Researcher: The target is a type II toxin-antitoxin system HicA family toxin from Pseudomonadota: MFFSRISPLTYKEVSSALKRLGFVMKPKKSTAHEQWIRVDERGKFLVTVDKHLSPFDKALIQSMARQAGMTTKEFFKECKK

The starting nanobody, numbered sequentially along its chain, is: QLQLVESGGGLVQAGGSMRLSCAASGSISFHTMGWHRQAPGKQRELVAAILFGYTNLDDSVKGRFTISRDNTKNTVYLQMNSLKVEDTAVYYCARLQSGDPGKIYWGQGTQVTVSS

This is the structural model for those sequences.
């Protein structure tokens, strides 16, 4: 069984992936705090992105993936496109 | 089956303006709608997206393009101002399918050609 390595992700990698996944950023309350939303058949998904914490470590990547309704592996793969 | 039909493309001089329309055969109220473009020899890229009243624009078109929607007409618009030769592409309307990341319903495209 191969263990997939999760390297840090940049803000550009995350934001580009969110756009491709159909997320749209809500109006900002601050320049660093972003809220990205997507609607699917069961409701809304809200991903919080704190630009100050870029590059994002594994724990943050796992959290963002969960918020996006995705496994960490799926989310990471989309970010590295 | 959802159909998306783009219109409004054509030839325009650099610095000019153009408005694209995308008519949907079904409701778009609860879906992310977007405009993508594909220049010759390049991959299709997202230009603008709208969900409810929230919009995002690619950095290359910020300040020049505006996306809007009229849910009563199931229509999405792309207003393109200050056009550049680099904006020349086939423009595609898209609806993202719920629950399947990366799944997109595409229109057939409309050509936009910006001449110098």
């Amino acid at each position: 069984m191969f263990f997939s390595r999760i390297s840090p992700l940049t803000y550009k990698e995350v934001s580009s992936a969110l756009k491709r996944l159909g997320f749209v950023m809500k109006p900002k309350k601050s320049t660093a705090h972003e809220q990205w939303i997507r609607v699917d058949e069961r409701g809304k998904f809200l991903v919080t992105v704190d630009k100050h914490l870029s590059p994002f470590d594994k724990a943050l990547i796992q959290s963002m993936a969960r918020q996006a309704g995705m496994t960490t592996k799926e989310f990471f793969k989309e970010c590295k496109k | 089956q959802l159909q998306l039909v783009e219109s409004g493309g054509g030839l325009v001089q650099a610095g000019g303006s153009m408005r694209l329309s995308c008519a949907a055969s079904g409701s778009i109220s609860f879906h992310t709608m977007g405009w993508h473009r594909q220049a010759p020899g390049k991959q299709r890229e997202l230009v603008a997206a709208i969900l409810f009243g929230y919009t995002n624009l690619d950095d290359s078109v910020k300040g020049r393009f505006t996306i809007s929607r009229d849910n009563t007409k199931n229509t999405v618009y792309l207003q393109m101002n200050s056009l550049k030769v680099e904006d020349t592409a086939v423009y595609y309307c898209a609806r993202l399918q719920s629950g399947d990341p990366g799944k997109i319903y595409w229109g057939q495209g409309t050509q936009v050609t910006v001449s110098s």

Modeller: All structures and binding changes here come from a computational model assessing predicted interfaces, not from measurement.

Researcher: What does N56A in the binder's CDR2 do?

Modeller: It is predicted to weaken binding greatly. Asn56 lies against target Val24 and Met25 and hydrogen bonds to the Met25 backbone. Alanine's side chain cannot make that bond, which may be why the mutant has no reliable placement.

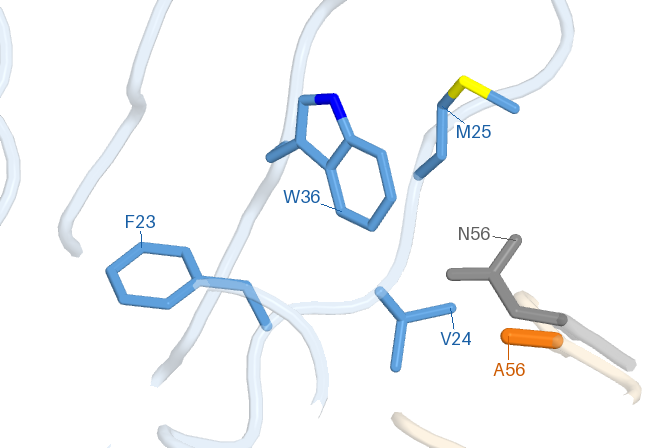
N56A near target Val24 and Met25, with the old side chain gray, the new one orange and target residues blue. Throughout, dashed lines are the polar contacts of just the one model drawn; some don't hold up in repeat predictions, and the text doesn't count them.

Researcher: And Y54T, in the same loop?

Modeller: That mutant is predicted to bind far worse. Tyr54 rests on target Lys26, Pro27 and Ile37. Threonine is probably too short to span that surface, and the model cannot place the binder confidently.

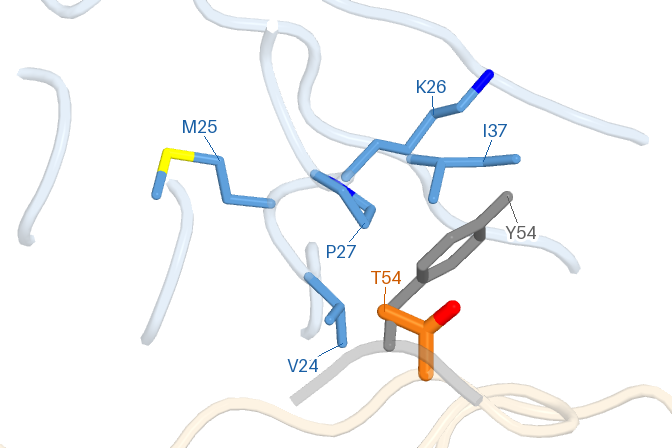
Y54T with target Lys26, Pro27 and Ile37.

Researcher: What about a large side chain at 56, N56F?

Modeller: By the model, it is much less likely to bind, and its position is uncertain. Phenylalanine offers ample surface but no side-chain hydrogen bond to target Met25, so bulk apparently cannot replace the amide.

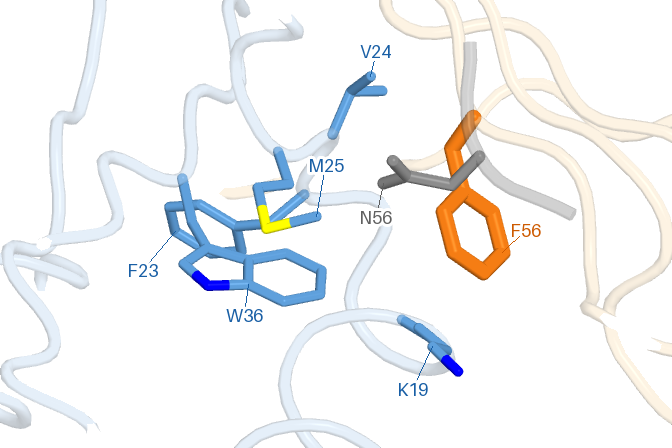
N56F with target Val24, Met25 and Trp36.

Researcher: How does P101A in CDR3 fare?

Modeller: It is predicted to be neutral, so the starting design remains the current lead. Pro101 only grazes target Leu21 and Arg38, and alanine brushes Arg20, Leu21 and Glu78 just as lightly.

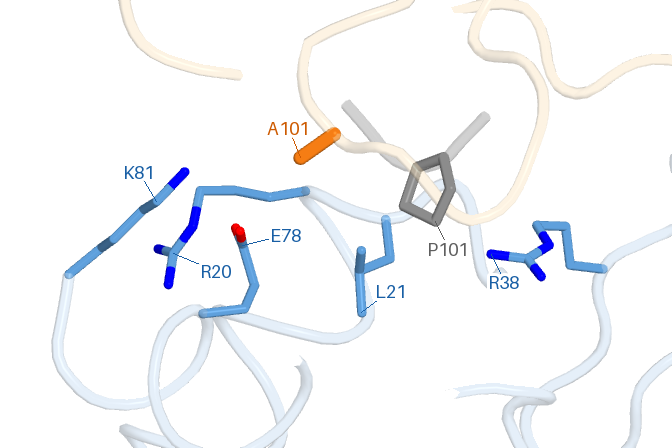
P101A with target Arg20, Leu21, Arg38 and Glu78.

Researcher: What happens with Y54R?

Modeller: Binding is predicted to weaken, and no dependable arrangement emerges. Arginine is long but lacks the ring that covers target Pro27 and Ile37, and its positive charge may sit poorly beside Lys26.

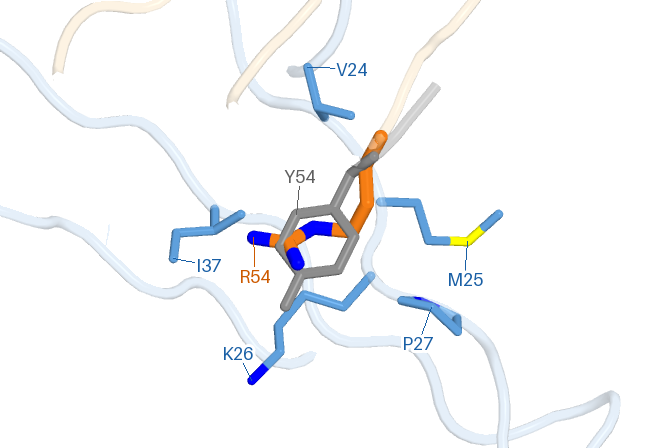
Y54R with target Lys26, Pro27 and Ile37.

Researcher: And A49V with L57Y, both in CDR2?

Modeller: The pair is predicted to be deleterious. Ala49 skims target Val24, and binder Leu57 skims target Lys19. Larger side chains might crowd these spots, but the mutant's placement is unclear and neither mutation can be singled out.

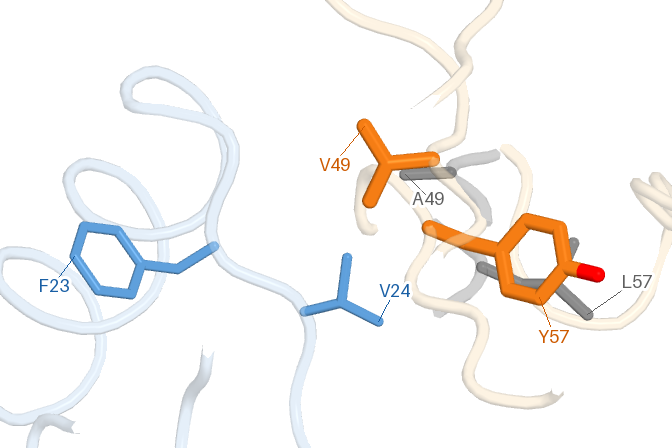
A49V and L57Y with target Phe23 and Val24.

Researcher: What does N56V give?

Modeller: Weaker predicted binding, again without a trustworthy structure, though the loss is smaller than with alanine or phenylalanine. Valine is near asparagine's size, but all three replacements lack the amide, suggesting that the bond to target Met25 matters.

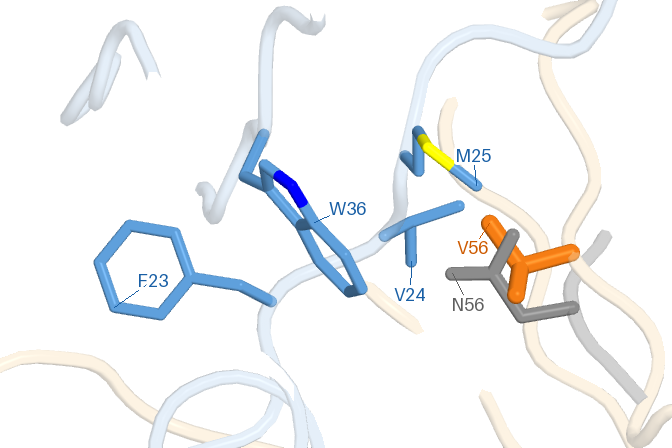
N56V with target Val24 and Met25.

Researcher: How about S98T and G102K together in CDR3?

Modeller: Predicted binding is about unchanged, and neither is kept. Ser98 meets target Asp40 and Glu41, whereas threonine meets Arg38 and Asp40. Binder Gly102 grazes target Leu21, and lysine there finds no steady partner.

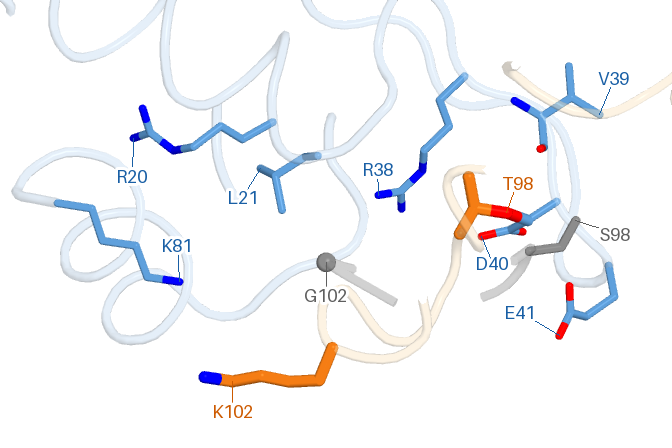
S98T and G102K with target Leu21, Arg38, Asp40 and Glu41.

Researcher: What about F52L in CDR2 with P101R in CDR3?

Modeller: This mutant is predicted to bind better and becomes the current lead. Leu52 gives up phenylalanine's packing against target Val39, while binder Arg101 replaces proline's faint contacts with packing against target Arg42, despite their like charges. These contacts do not readily explain the gain, and neither mutation can take the credit alone.

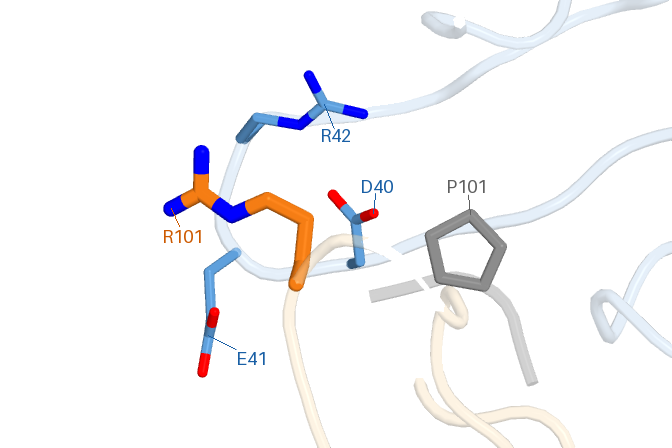
P101R with target Asp40, Glu41 and Arg42, the old binder laid onto the new pose.

Researcher: From that lead, what do L51W in CDR2 and R101E do?

Modeller: They are predicted to be strongly deleterious, leaving no convincing complex. Leu51 nestles against target Val24 and the strand residues Ile37, Arg38 and Val39, where tryptophan may be too bulky. Glutamate at 101 might be expected to suit target Arg42, but its effect cannot be separated here.

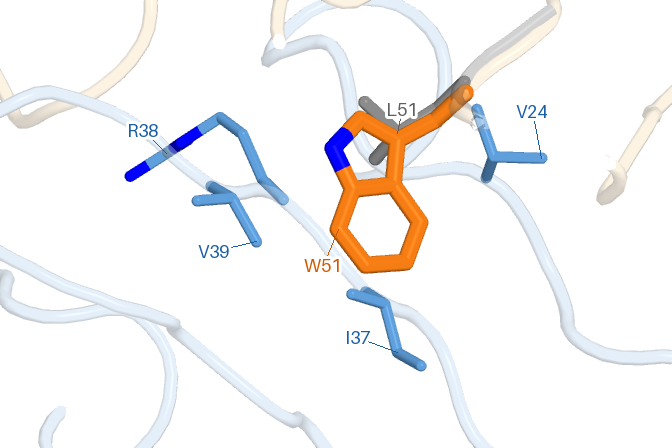
L51W with target Val24, Ile37, Arg38 and Val39.

Researcher: And L96V in CDR3?

Modeller: It is predicted to bind worse. Both leucine and valine sit against target Gly22, so the contacts give no clear reason. Glycine leaves its backbone exposed, and the longer leucine may cover it more fully.

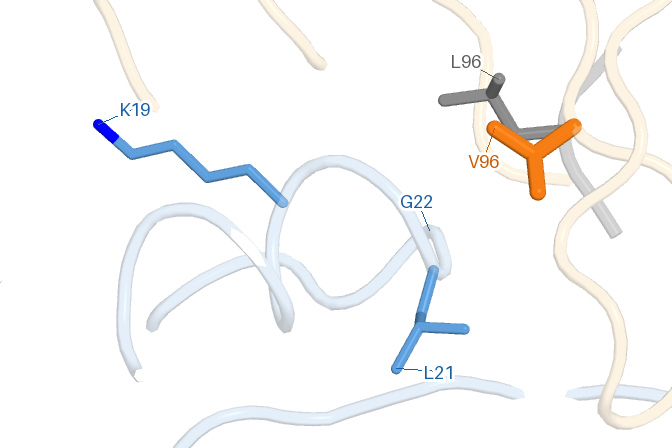
L96V with target Lys19, Leu21 and Gly22.

Researcher: How does Y54M compare with the current lead?

Modeller: It is less likely to bind, by the model. Methionine still reaches target Lys26, Pro27 and Ile37, but binder Asn56 loses its packing against target Met25. The rigid ring may help seat neighbouring parts of CDR2.

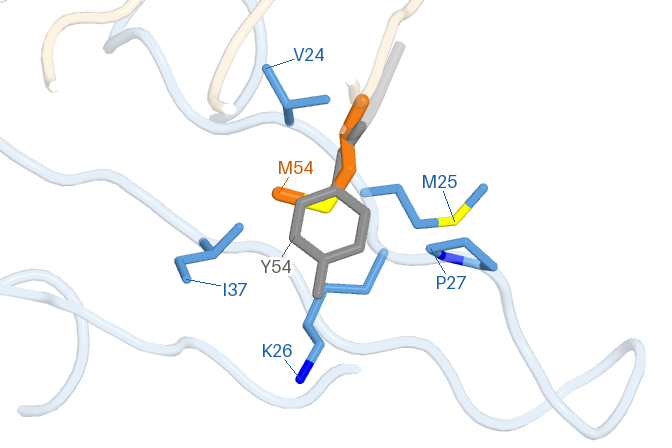
Y54M with target Met25, Lys26, Pro27 and Ile37.

Researcher: What about L51R?

Modeller: A large loss of binding is predicted, and the binder cannot be placed reliably. The mutation brings a positive charge to where leucine meets target Val24, Ile37 and Val39, beside Arg38. That largely nonpolar patch probably accommodates it poorly.

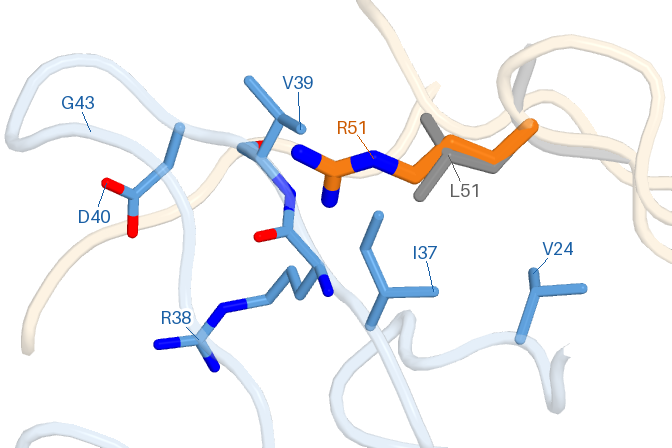
L51R with target Val24, Ile37, Arg38 and Val39, the mutant laid onto the earlier design's pose.

Researcher: And another ring at 54, Y54H?

Modeller: It is predicted to weaken binding. Histidine keeps the contacts with target Lys26, Pro27 and Ile37, but is smaller and more polar. Taken with threonine, arginine and methionine, this suggests that the site prefers a broad aromatic face.

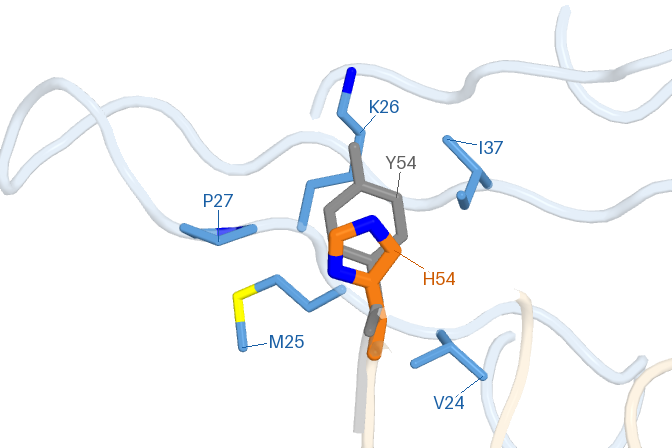
Y54H with target Lys26, Pro27 and Ile37.

Researcher: What does F30L in CDR1 do?

Modeller: Its predicted effect is neutral, so Phe30 stays. Either side chain makes only glancing contact with target Val39, leaving little to distinguish them.

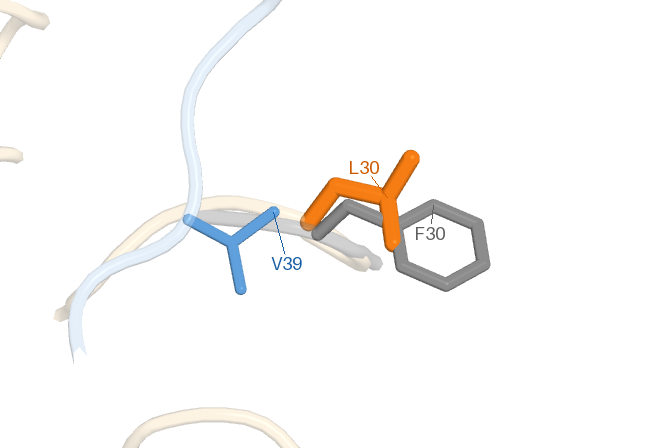
F30L with target Val39.

Researcher: How does D100E in CDR3 fare?

Modeller: The mutant is predicted to bind about as well and is not kept. Asp100 sits near target Glu74, which is also negative. Glutamate avoids that close approach but keeps the charge and gains no lasting contact.

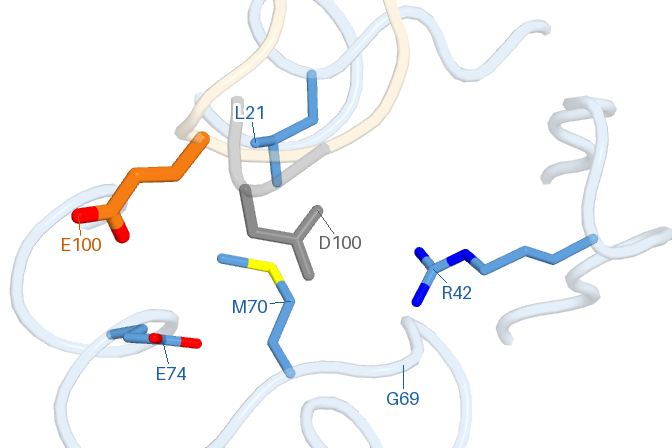
D100E with target Met70 and Glu74.

Researcher: And D100P?

Modeller: It is predicted to strengthen binding and joins the current lead. Proline removes the negative charge near target Glu74 and settles against Met70. Since glutamate brings no benefit, the gain may come from losing the charge altogether, from the nonpolar contact or from a stiffer loop.

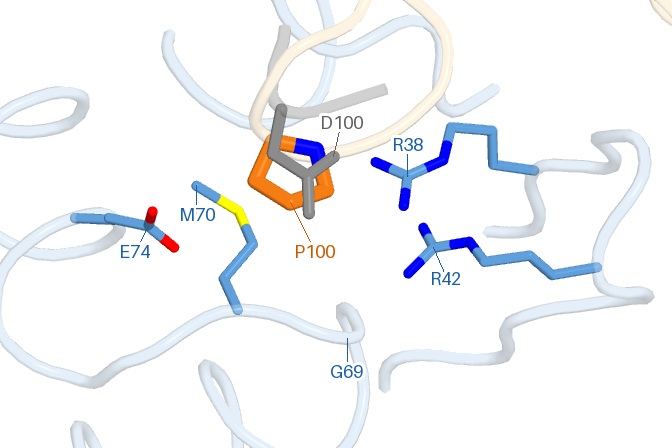
D100P with target Met70 and Glu74.

Researcher: What about Q97P in the same loop?

Modeller: This mutant is more likely to bind, by the model, and becomes the current lead. Gln97 presses against target Leu21, whereas proline only brushes Arg20, Leu21, Gly22 and Arg38. Those light contacts do not explain the gain, though proline may hold CDR3 in a suitable shape.

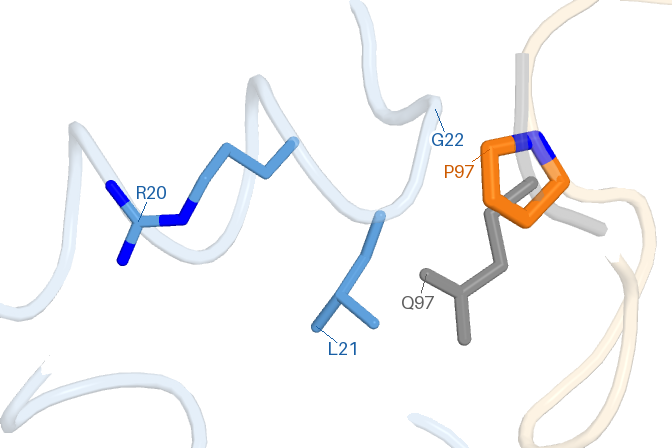
Q97P with target Arg20, Leu21 and Gly22.

Researcher: And G99Y, between those prolines?

Modeller: It is predicted to be deleterious, so Gly99 stays. Glycine skims target Arg38, Asp40 and Arg42. Tyrosine lies against target Met70 and hydrogen bonds to Glu74 and, through its own backbone, to Arg42. The added contacts leave the loss unexplained, but the loop may need glycine's backbone freedom.

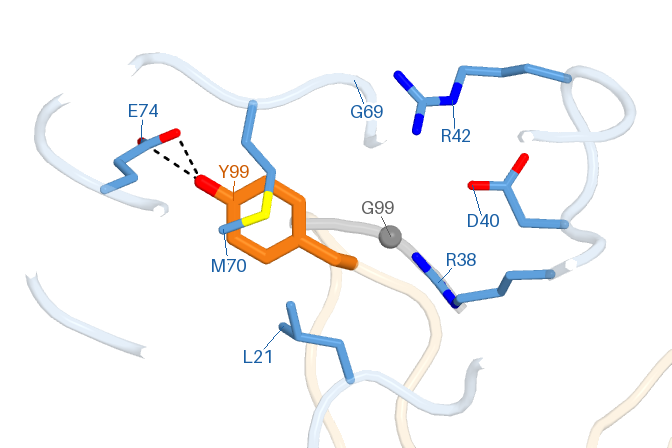
G99Y with target Arg42, Met70 and Glu74.

Researcher: Which design is best overall?

Modeller: The one carrying F52L, Q97P, D100P and P101R. It is predicted to bind far better than the start, with moderate confidence in its interface.

Its sequence is: QLQLVESGGGLVQAGGSMRLSCAASGSISFHTMGWHRQAPGKQRELVAAILLGYTNLDDSVKGRFTISRDNTKNTVYLQMNSLKVEDTAVYYCARLPSGPRGKIYWGQGTQVTVSS

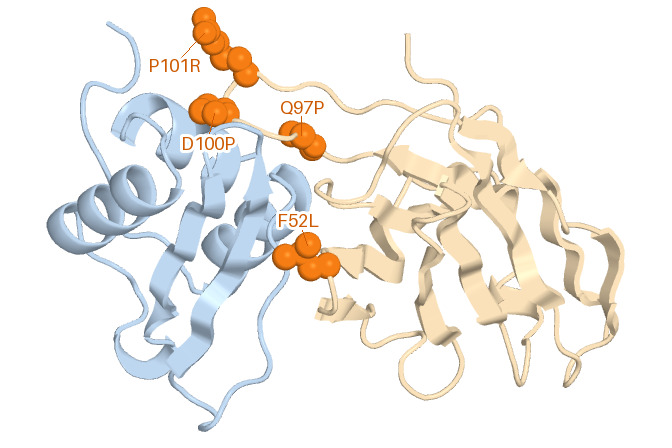
The final complex, with the target pale blue, the binder pale orange and side chains that differ from the start as orange spheres.

Researcher: What does this target want from a binder?

Modeller: The predictions favor an interface carried by CDR2. That means a medium-sized nonpolar Leu51 against target Val24 and the Ile37 to Val39 strand, a broad aromatic Tyr54 over target Lys26, Pro27 and Ile37, and the Asn56 amide bonded to the target's Met25 backbone. Target Gly22 is covered by binder Leu96, preferred over valine, and by Thr32, which bonds to its backbone but is never varied. Binder Phe30 rests on target Val39 in the final design, though leucine appears tolerated earlier.

In CDR3, they favor proline at 97, glycine at 99 and proline at 100 against target Met70, in place of an acid near Glu74. Binder Leu52 and Arg101 are supported only as a pair. They disfavor positive charge and possibly bulk at 51, smaller or nonaromatic side chains at 54, nonpolar ones at 56, and enlarging 49 and 57 together. As G99Y shows, extra contacts do not guarantee better predicted binding.